The target is a bacterial acetyltransferase family protein.

Target sequence: MNLKIEIVNTQKAIDTCIDIRRQVFIVEQNVSPEEEADDLESIATHFLAYVDEIPAGTARLVKINNNLAQIGMVAVLKDHRNKNIGKLLMKEVISHAEKTGIKYLILGSQSYVVGFYEKFGFKAYGKEFADAGIPHYMMRLELCEAGMSKQKLFISVL

Starting nanobody, numbered sequentially along its chain: QVQLQESGGGLVQAGGSLRLSCAASGSNFIVLIMGWYRQAPGKEREFVAGIRLRGKTNYADSVKGRFTISRDNAKNTVYLQMNSLKPEDTAVYYCAVEAYVVPPPGGSGPKILDYWGQGTQVTVSS

Structure prediction before any mutation:
């Protein structure tokens, strides 16, 4: 089994990412993502996961400002679950954010999935809220920057 | 939250020009679409011009060739250059913004929201 994650830049590949999201969120979960907008997708970094050259999962990274980016739209097709694809997607997104100088990553997690993101160092913050009738928490990860105190940077960004 | 600050309205003779500006400010947001609507006395509010994040523009037929919309993404500012003004251009002009907003800690998750300016009067005398 050959697993590959890549950042994709062609509209055809981005459309594949969007199709995976629709299969997972709309068809399987009956949830329409409210944050899917053409302009947002055009500035996002799209990650596409393959199993033996077949598209299997996706994630999206949106840079909010120079220090903050939001991970979203993490989806793995049902037939490809339990193959660590979600873990590999998260590792690649975090690695990319570090390489491009992002200081903080945030995401919204369904409450029962919080444990998955905690394995990467994300911490839930704020109150539980409903999104499309499903309980969620916002989660945050501070990325290290050489020579700077995380506490000072955290205060200035948030 | 996103706040909008409009400027540039006023009184001008027919055939003249005005330039409207609208700056969006706040924390943790991305402006996706910026644009202008107008409302003349006794009429419904109507679309004038819009510009997307990557620069694609759209204009109402009544202003094509006379009005030019532009944006400065570094300043989150949209401009409307209005040339060859006619008395029928007299209206209150409203800035409108569609933004992706990340609320502060303890709020809801990120949302796409619409914001409106307070409006600026443009009066074109004959």
């Amino acid at each position: 089994m050959n697993l590959k994650i890549e950042i994709v830049n062609t509209q055809k590949a981005i459309d594949t990412c969007i199709d995976i999201r629709r299969q997972v969120f709309i068809v399987e979960q009956n949830v329409s993502p409210e944050e899917e907008a053409d302009d947002l997708e055009s500035i996002a970094t799209h990650f596409l996961a393959y199993v033996d050259e077949i598209p299997a999962g996706t994630a999206r990274l949106v840079k909010i400002n120079n220090n903050l980016a939001q991970i979203g739209m993490v989806a793995v097709l049902k037939d490809h679950r339990n193959k660590n694809i979600g873990k590999l997607l998260m590792k690649e997104v975090i690695s990319h954010a570090e390489k491009t100088g992002i200081k903080y990553l945030i995401l919204g997690s369904q409450s029962y999935v919080v444990g998955f993101y905690e394995k990467f160092g994300f911490k839930a913050y704020g109150k539980e809220f409903a999104d499309a009738g499903i309980p969620h928490y916002m989660m945050r990860l501070e990325l290290c920057e050489a020579g700077m105190s995380k506490q000072k940077l955290f205060i200035s960004v948030l | 939250q996103v706040q909008l600050q409009e400027s540039g309205g006023g009184l001008v003779q027919a055939g003249g020009s005005l330039r409207l500006s609208c700056a969006a400010s706040g924390s943790n947001f991305i402006v996706l679409i910026m644009g202008w609507y107008r409302q003349a006395p006794g009429k419904e509010r109507e679309f004038v011009a819009g510009i997307r994040l990557r620069g694609k523009t759209n204009y109402a037929d009544s202003v094509k060739g006379r009005f030019t919309i532009s944006r400065d993404n570094a300043k989150n500012t949209v401009y409307l250059q209005m040339n060859s003004l006619k008395p029928e251009d007299t209206a209150v002009y409203y800035c409108a913004v569609e933004a992706y907003v990340v609320p502060p800690p303890g709020g809801s998750g990120p949302k796409i929201l619409d914001y409106w300016g307070q409006g600026t009067q443009v009066t074109v005398s004959s």

All structures and binding outcomes here are computed predictions, and none has been tested by experiment.

The first variant, L53M+P110N, is predicted to bind worse than the starting nanobody. In CDR2, methionine keeps leucine's contacts with the target's helical residues D39 and I43. In CDR3, P110 rests against the target's Q70, and asparagine forms a hydrogen bond there instead. Giving up proline's rigidity may cost more than that bond returns, but either change could be responsible. The starting sequence remains the template, the best design so far, on which each new variant is built and judged.

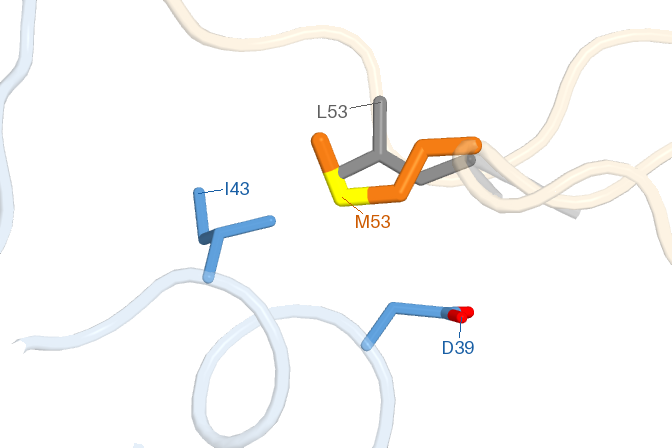
L53M beside the target's D39 and I43, with the old side chain in gray, the new one in orange and target residues in blue. In every panel, a dashed line is a polar contact in that particular model; a bond that most other predictions lack is treated as absent in the text.

I112N leaves predicted binding about the same. This CDR3 isoleucine only grazes the target's E34, E35 and A37, and asparagine finds no lasting partner. Other contacts shift, including the loss of a salt bridge from the binder's K111 to the target's E34, which suggests that this bridge is dispensable. The template is unchanged.

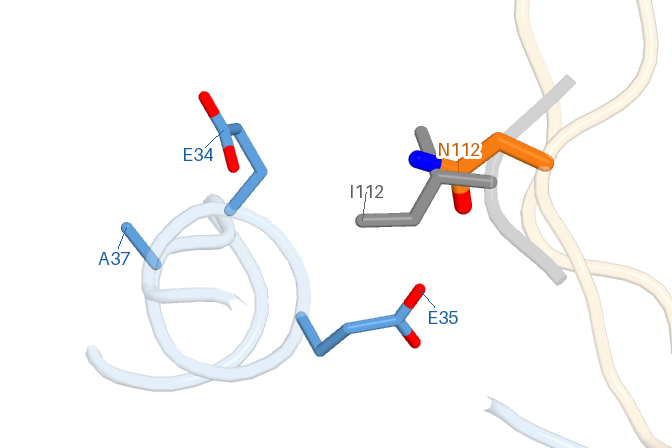
I112N with the target's E34, E35 and A37.

R52K, in CDR2, is predicted to diminish binding. Arginine both lies against the target's D39 and forms a salt bridge with it. Lysine still touches D39 but loses the bridge, and a new backbone hydrogen bond from the binder's L53 to D39 does not make up for it. Positive charge alone seems insufficient, perhaps because arginine's broad guanidinium group meets the carboxylate more readily. R52 stays.

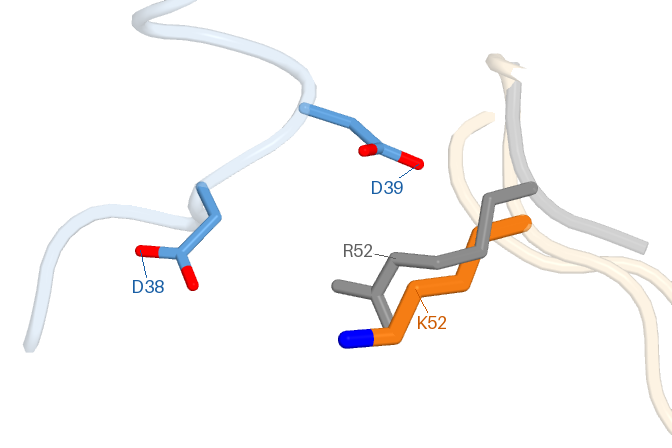
R52K with the target's D38 and D39.

R54N+Y100R is a poorer predicted binder. In CDR2, R54 hydrogen-bonds to the backbone of the target's S42, which the shorter asparagine hardly reaches. In CDR3, Y100 lies against the target's E35, L40 and I64 and hydrogen-bonds to Q70. Arginine retains L40 and the hydrogen bond but lets go of E35 and I64, while the binder's V102, P105 and P110 also lose contacts. The pair is dropped.

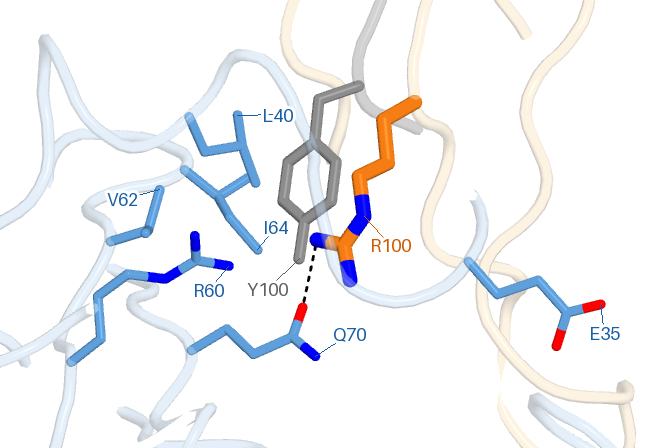
Y100R, in the double variant, with the target's E35, L40, I64 and Q70.

Y100R on its own also underperforms in silico. Arginine again bonds to the target's Q70 and now forms a salt bridge with E34, but tyrosine's packing is gone, as is the contact between the binder's V102 and the target's I64. A flexible, charged chain is probably a poor substitute for a ring on this partly hydrophobic surface. The template keeps Y100.

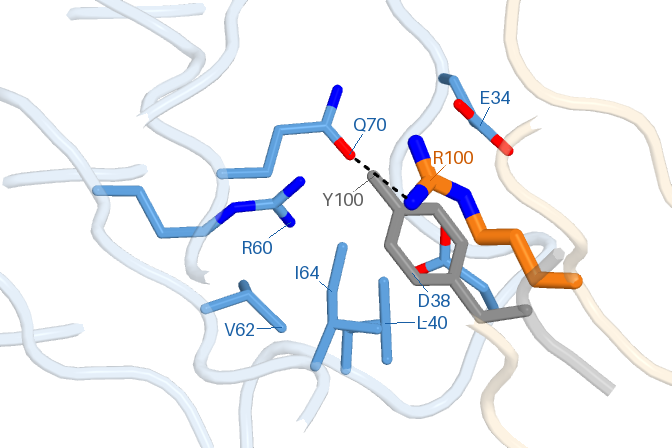
Y100R alone, with the target's E34, L40, I64 and Q70.

R54N+Y100L is predicted to bind far worse. The complex cannot be modelled reliably, so there are no new contacts to read. Leucine is hydrophobic, but it lacks a ring and cannot supply tyrosine's hydrogen bond to the target's Q70. Since R54N is less damaging alongside R100, which keeps that bond, position 100 may need polar reach as well as bulk. Neither change is kept.

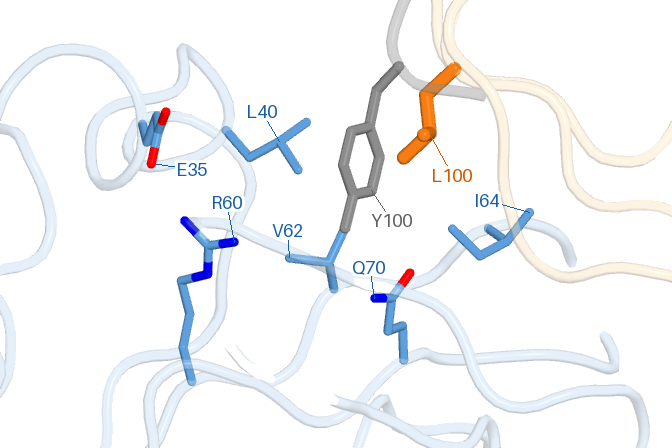
Y100L with the target's E35, L40, I64 and Q70.

L32T+Y100L is expected to reduce affinity sharply, and it too has no dependable binding pose. In the template, L32 of CDR1 and Y100 both touch the target's L40. A smaller, more polar threonine and a leucine may together leave that residue poorly covered. Y100L is common to this variant and the previous one, so the effect of L32T itself is unclear. The template stands.

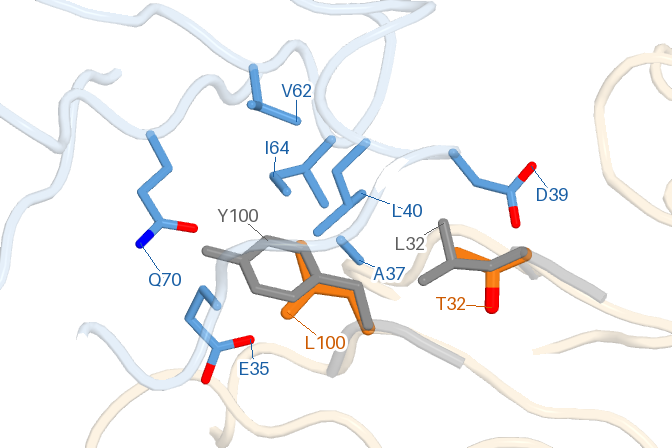
L32T+Y100L with the target's D39, L40, I64 and Q70.

L32E+G109N is a much poorer predicted binder, with no trustworthy placement on the target. Glutamate would put a negative charge against the target's hydrophobic L40 and near its acidic D39, a plausible mismatch. G109 in CDR3 only brushes the target's F129 and M138, but replacing a glycine can alter a loop's shape, so it may contribute too. Both changes are discarded.

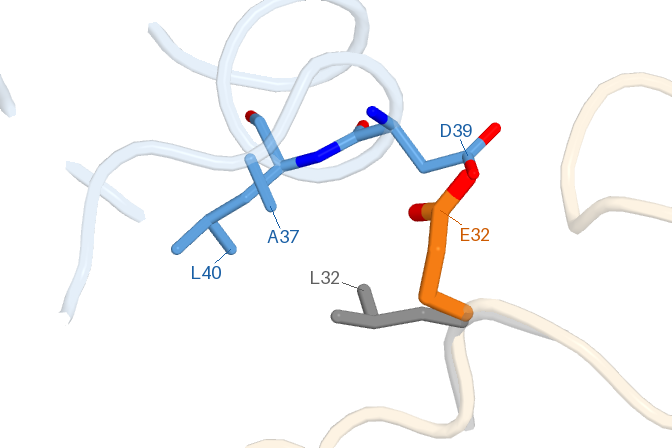
L32E laid onto the template's pose, with the target's A37, D39 and L40.

L53I is predicted to boost binding. Leucine touches the target's D39 and I43, whereas isoleucine settles against I43 alone. Elsewhere the binder's K111 loses its salt bridge, and its E98 comes close to the like-charged D39 of the target, so the contacts do not explain the gain. One possibility is that isoleucine, branched nearer the backbone, presents a better-fitting hydrophobic surface to the helix. This variant becomes the template.

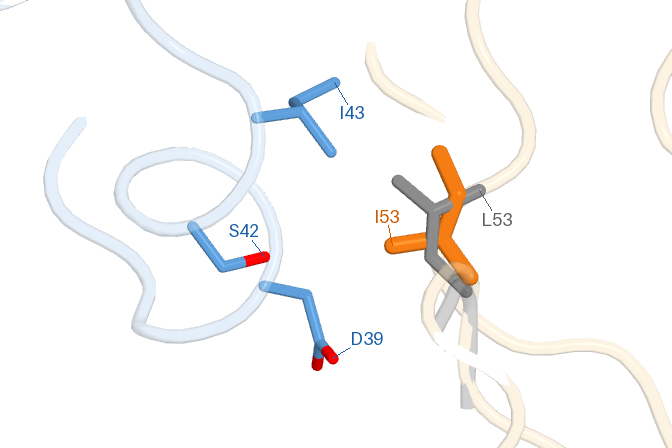
L53I with the target's D39, S42 and I43.

I53T is predicted to diminish binding severely, leaving the nanobody's position on the target uncertain. Threonine shares isoleucine's branching but is shorter and carries a hydroxyl. Branching alone is therefore not enough, and the target's I43 probably needs a larger nonpolar partner. I53 is retained.

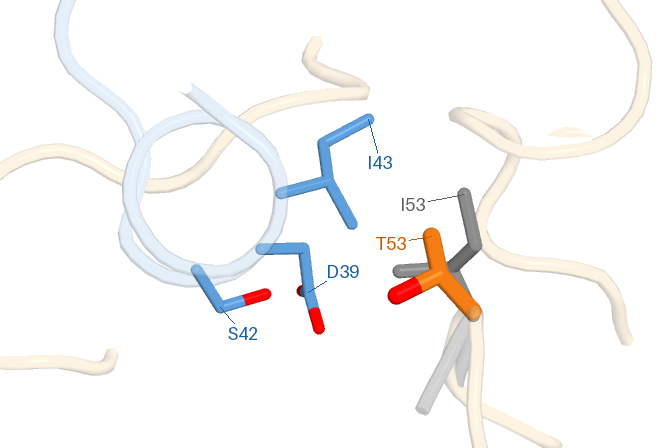
I53T laid onto the template's pose, with the target's D39, S42 and I43.

R52H+P110I underperforms by a wide margin in silico, and no credible complex emerges. Histidine is shorter than arginine and mostly uncharged, so it is unlikely to preserve the salt bridge to the target's D39. P110 now sits against the target's Q70 and M138, and isoleucine would remove its restraint on the loop. The first explanation agrees with R52K, though the two changes cannot be separated here. Neither goes forward.

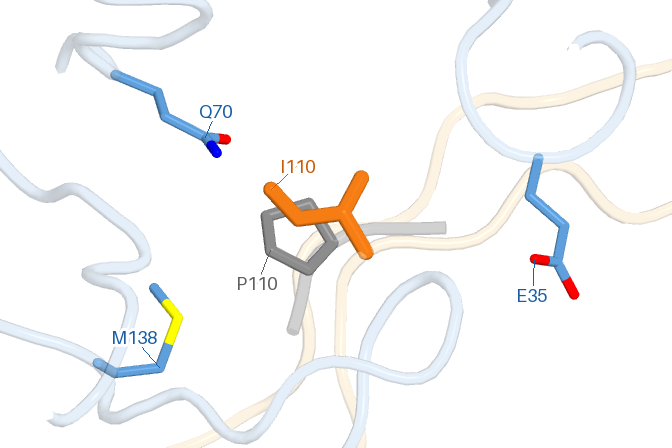
P110I with the target's E35, Q70 and M138.

I112M makes no appreciable difference to predicted binding. Methionine, like isoleucine, only skims the target's A37. The binder's E98 no longer sits close to the target's D39, and its Y100 loses touch with E35. Taken with I112N, this suggests a peripheral position that tolerates polar and nonpolar side chains. The template keeps isoleucine.

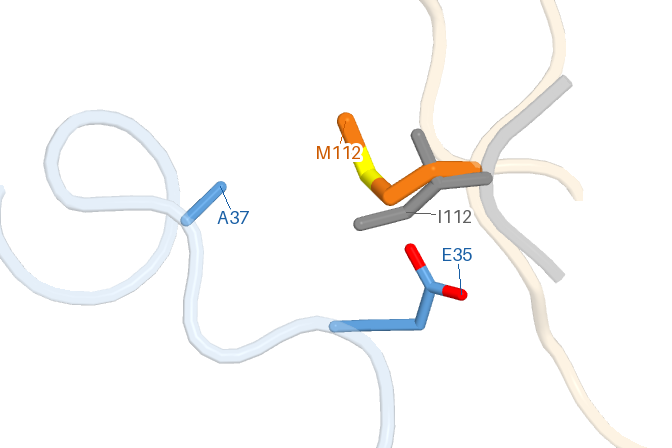
I112M with the target's E35 and A37.

I53L+R54N is expected to reduce affinity. The restored leucine touches the target's D39 and I43 as before. R54, which leans on I43 in this template, gives way to an asparagine that makes only slight contact with the target's S42. Undoing L53I could account for the decline by itself, so this says little about R54N. The template is unchanged.

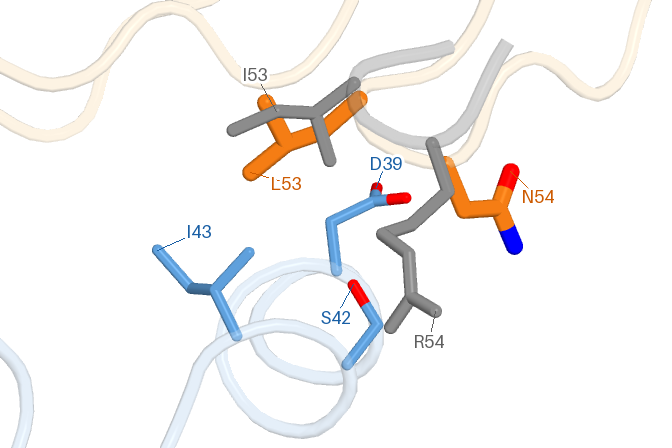
I53L+R54N with the target's D39, S42 and I43.

N28H, in CDR1, is predicted to bind worse. Asparagine hydrogen-bonds to the target's N65 and rests against L68, both strand residues. Histidine keeps the L68 contact but loses the bond. With no other change in contacts, the likely reason is that the ring cannot place its polar atoms where the small amide does. N28 stays.

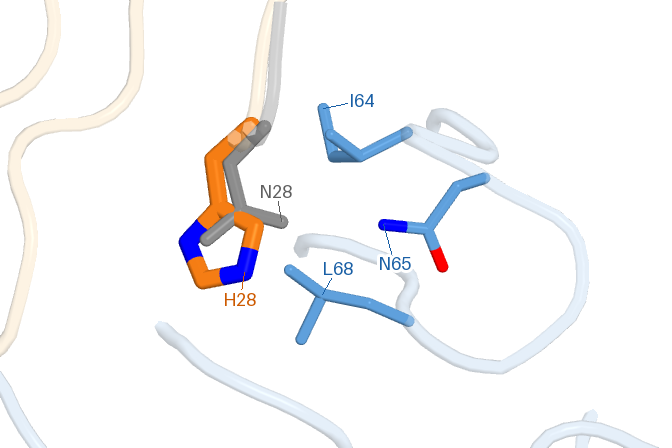
N28H with the target's I64, N65 and L68.

R54N+P105F is a poorer predicted binder. Asparagine again gives up arginine's contact with the target's I43 and scarcely meets S42. In CDR3, P105 sits against the target's Y125, a typical pairing of proline with an aromatic ring, while phenylalanine lies against the target's R140 instead. The binder's R52, Y100 and P110 each lose some packing. The larger ring may displace the loop, although R54N could share responsibility. Both changes are dropped.

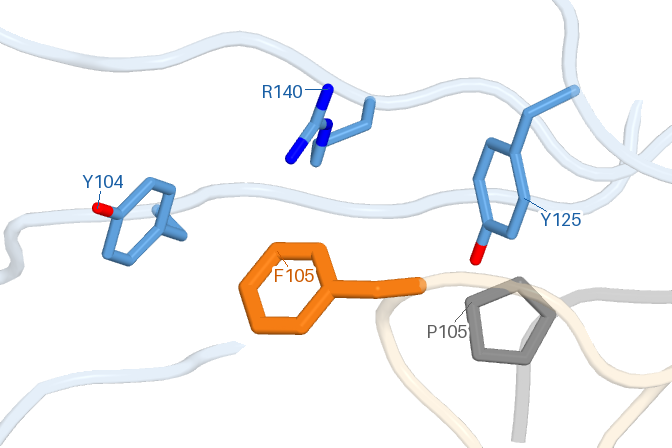
P105F with the target's Y104, Y125 and R140.

I53A is predicted to bind much worse, and its pose cannot be assigned with confidence. Alanine removes most of the side chain that meets the target's I43. As no polar group is introduced, this supports the inference from I53T that nonpolar bulk matters here. The template keeps I53.

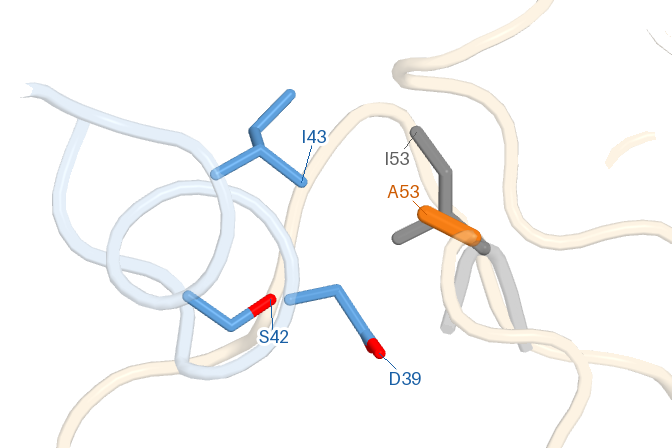
I53A laid onto the template's pose, with the target's D39, S42 and I43.

G106S+G107N outperforms the template in silico. The two CDR3 glycines lightly touch the target's G126, K127 and F129, and their replacements are just as marginal, with serine near K127 and F129 and asparagine near F129. Farther along, the binder's I112 now rests against the target's E35. Direct contacts explain little, but replacing adjacent glycines may limit the loop's flexibility and favor its bound shape. The pair is carried forward, with neither change singled out for credit.

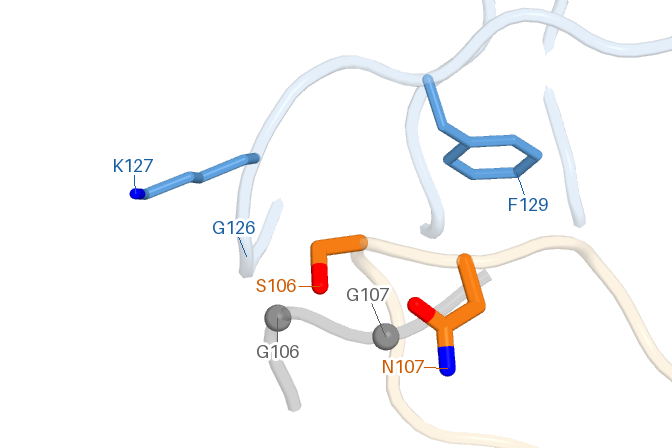
G106S+G107N with the target's G126, K127 and F129.

This last variant is the best overall, differing from the start by L53I+G106S+G107N. It is predicted to bind far better than the starting nanobody, although confidence in its modelled interface is only moderate.

Final sequence: QVQLQESGGGLVQAGGSLRLSCAASGSNFIVLIMGWYRQAPGKEREFVAGIRIRGKTNYADSVKGRFTISRDNAKNTVYLQMNSLKPEDTAVYYCAVEAYVVPPPSNSGPKILDYWGQGTQVTVSS

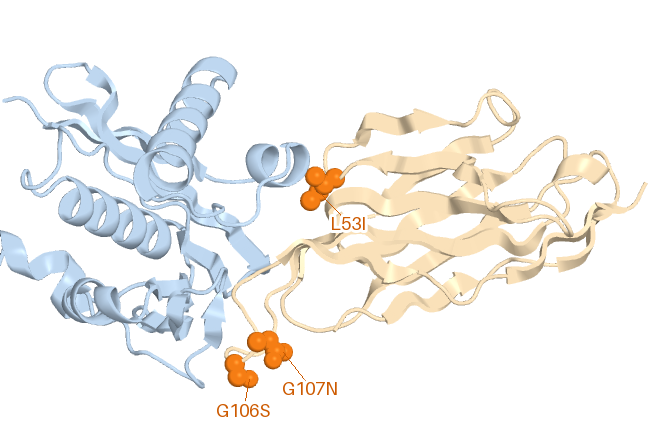
The whole final complex, with the target in pale blue, the binder in pale orange and the side chains that differ from the start as orange spheres.

On the target's helix from D39 to I43, the predictions favor a salt bridge flanked by hydrophobic packing. The binder's position 52 does best as arginine, paired with D39. Position 53 needs a sizeable nonpolar side chain against I43, with isoleucine preferred to leucine and both threonine and alanine to be avoided. L32 covers the target's L40, and R54 reaches the backbone of its S42. Both are worth keeping, though neither is changed alone.

Toward the target's strands, the predictions favor tyrosine at binder position 100, which in the final model spans E35, L40, V62 and I64 while hydrogen-bonding to Q70. Arginine fares worse there, as do both variants with leucine. Position 28 prefers asparagine to histidine, apparently for its bond to the target's N65. The binder's I30 and V102 add hydrophobic contact around the target's I64, but alternatives to them are untested.

Along the rest of CDR3, the predictions favor keeping prolines at 105 and 110, against the target's Y125 and its Q70 and M138, though that evidence comes only from paired changes. They also favor serine and asparagine together at 106 and 107, while position 112 is permissive. Avoid giving up the established packing or the D39 salt bridge for a new polar contact elsewhere, since none of those exchanges improves predicted binding.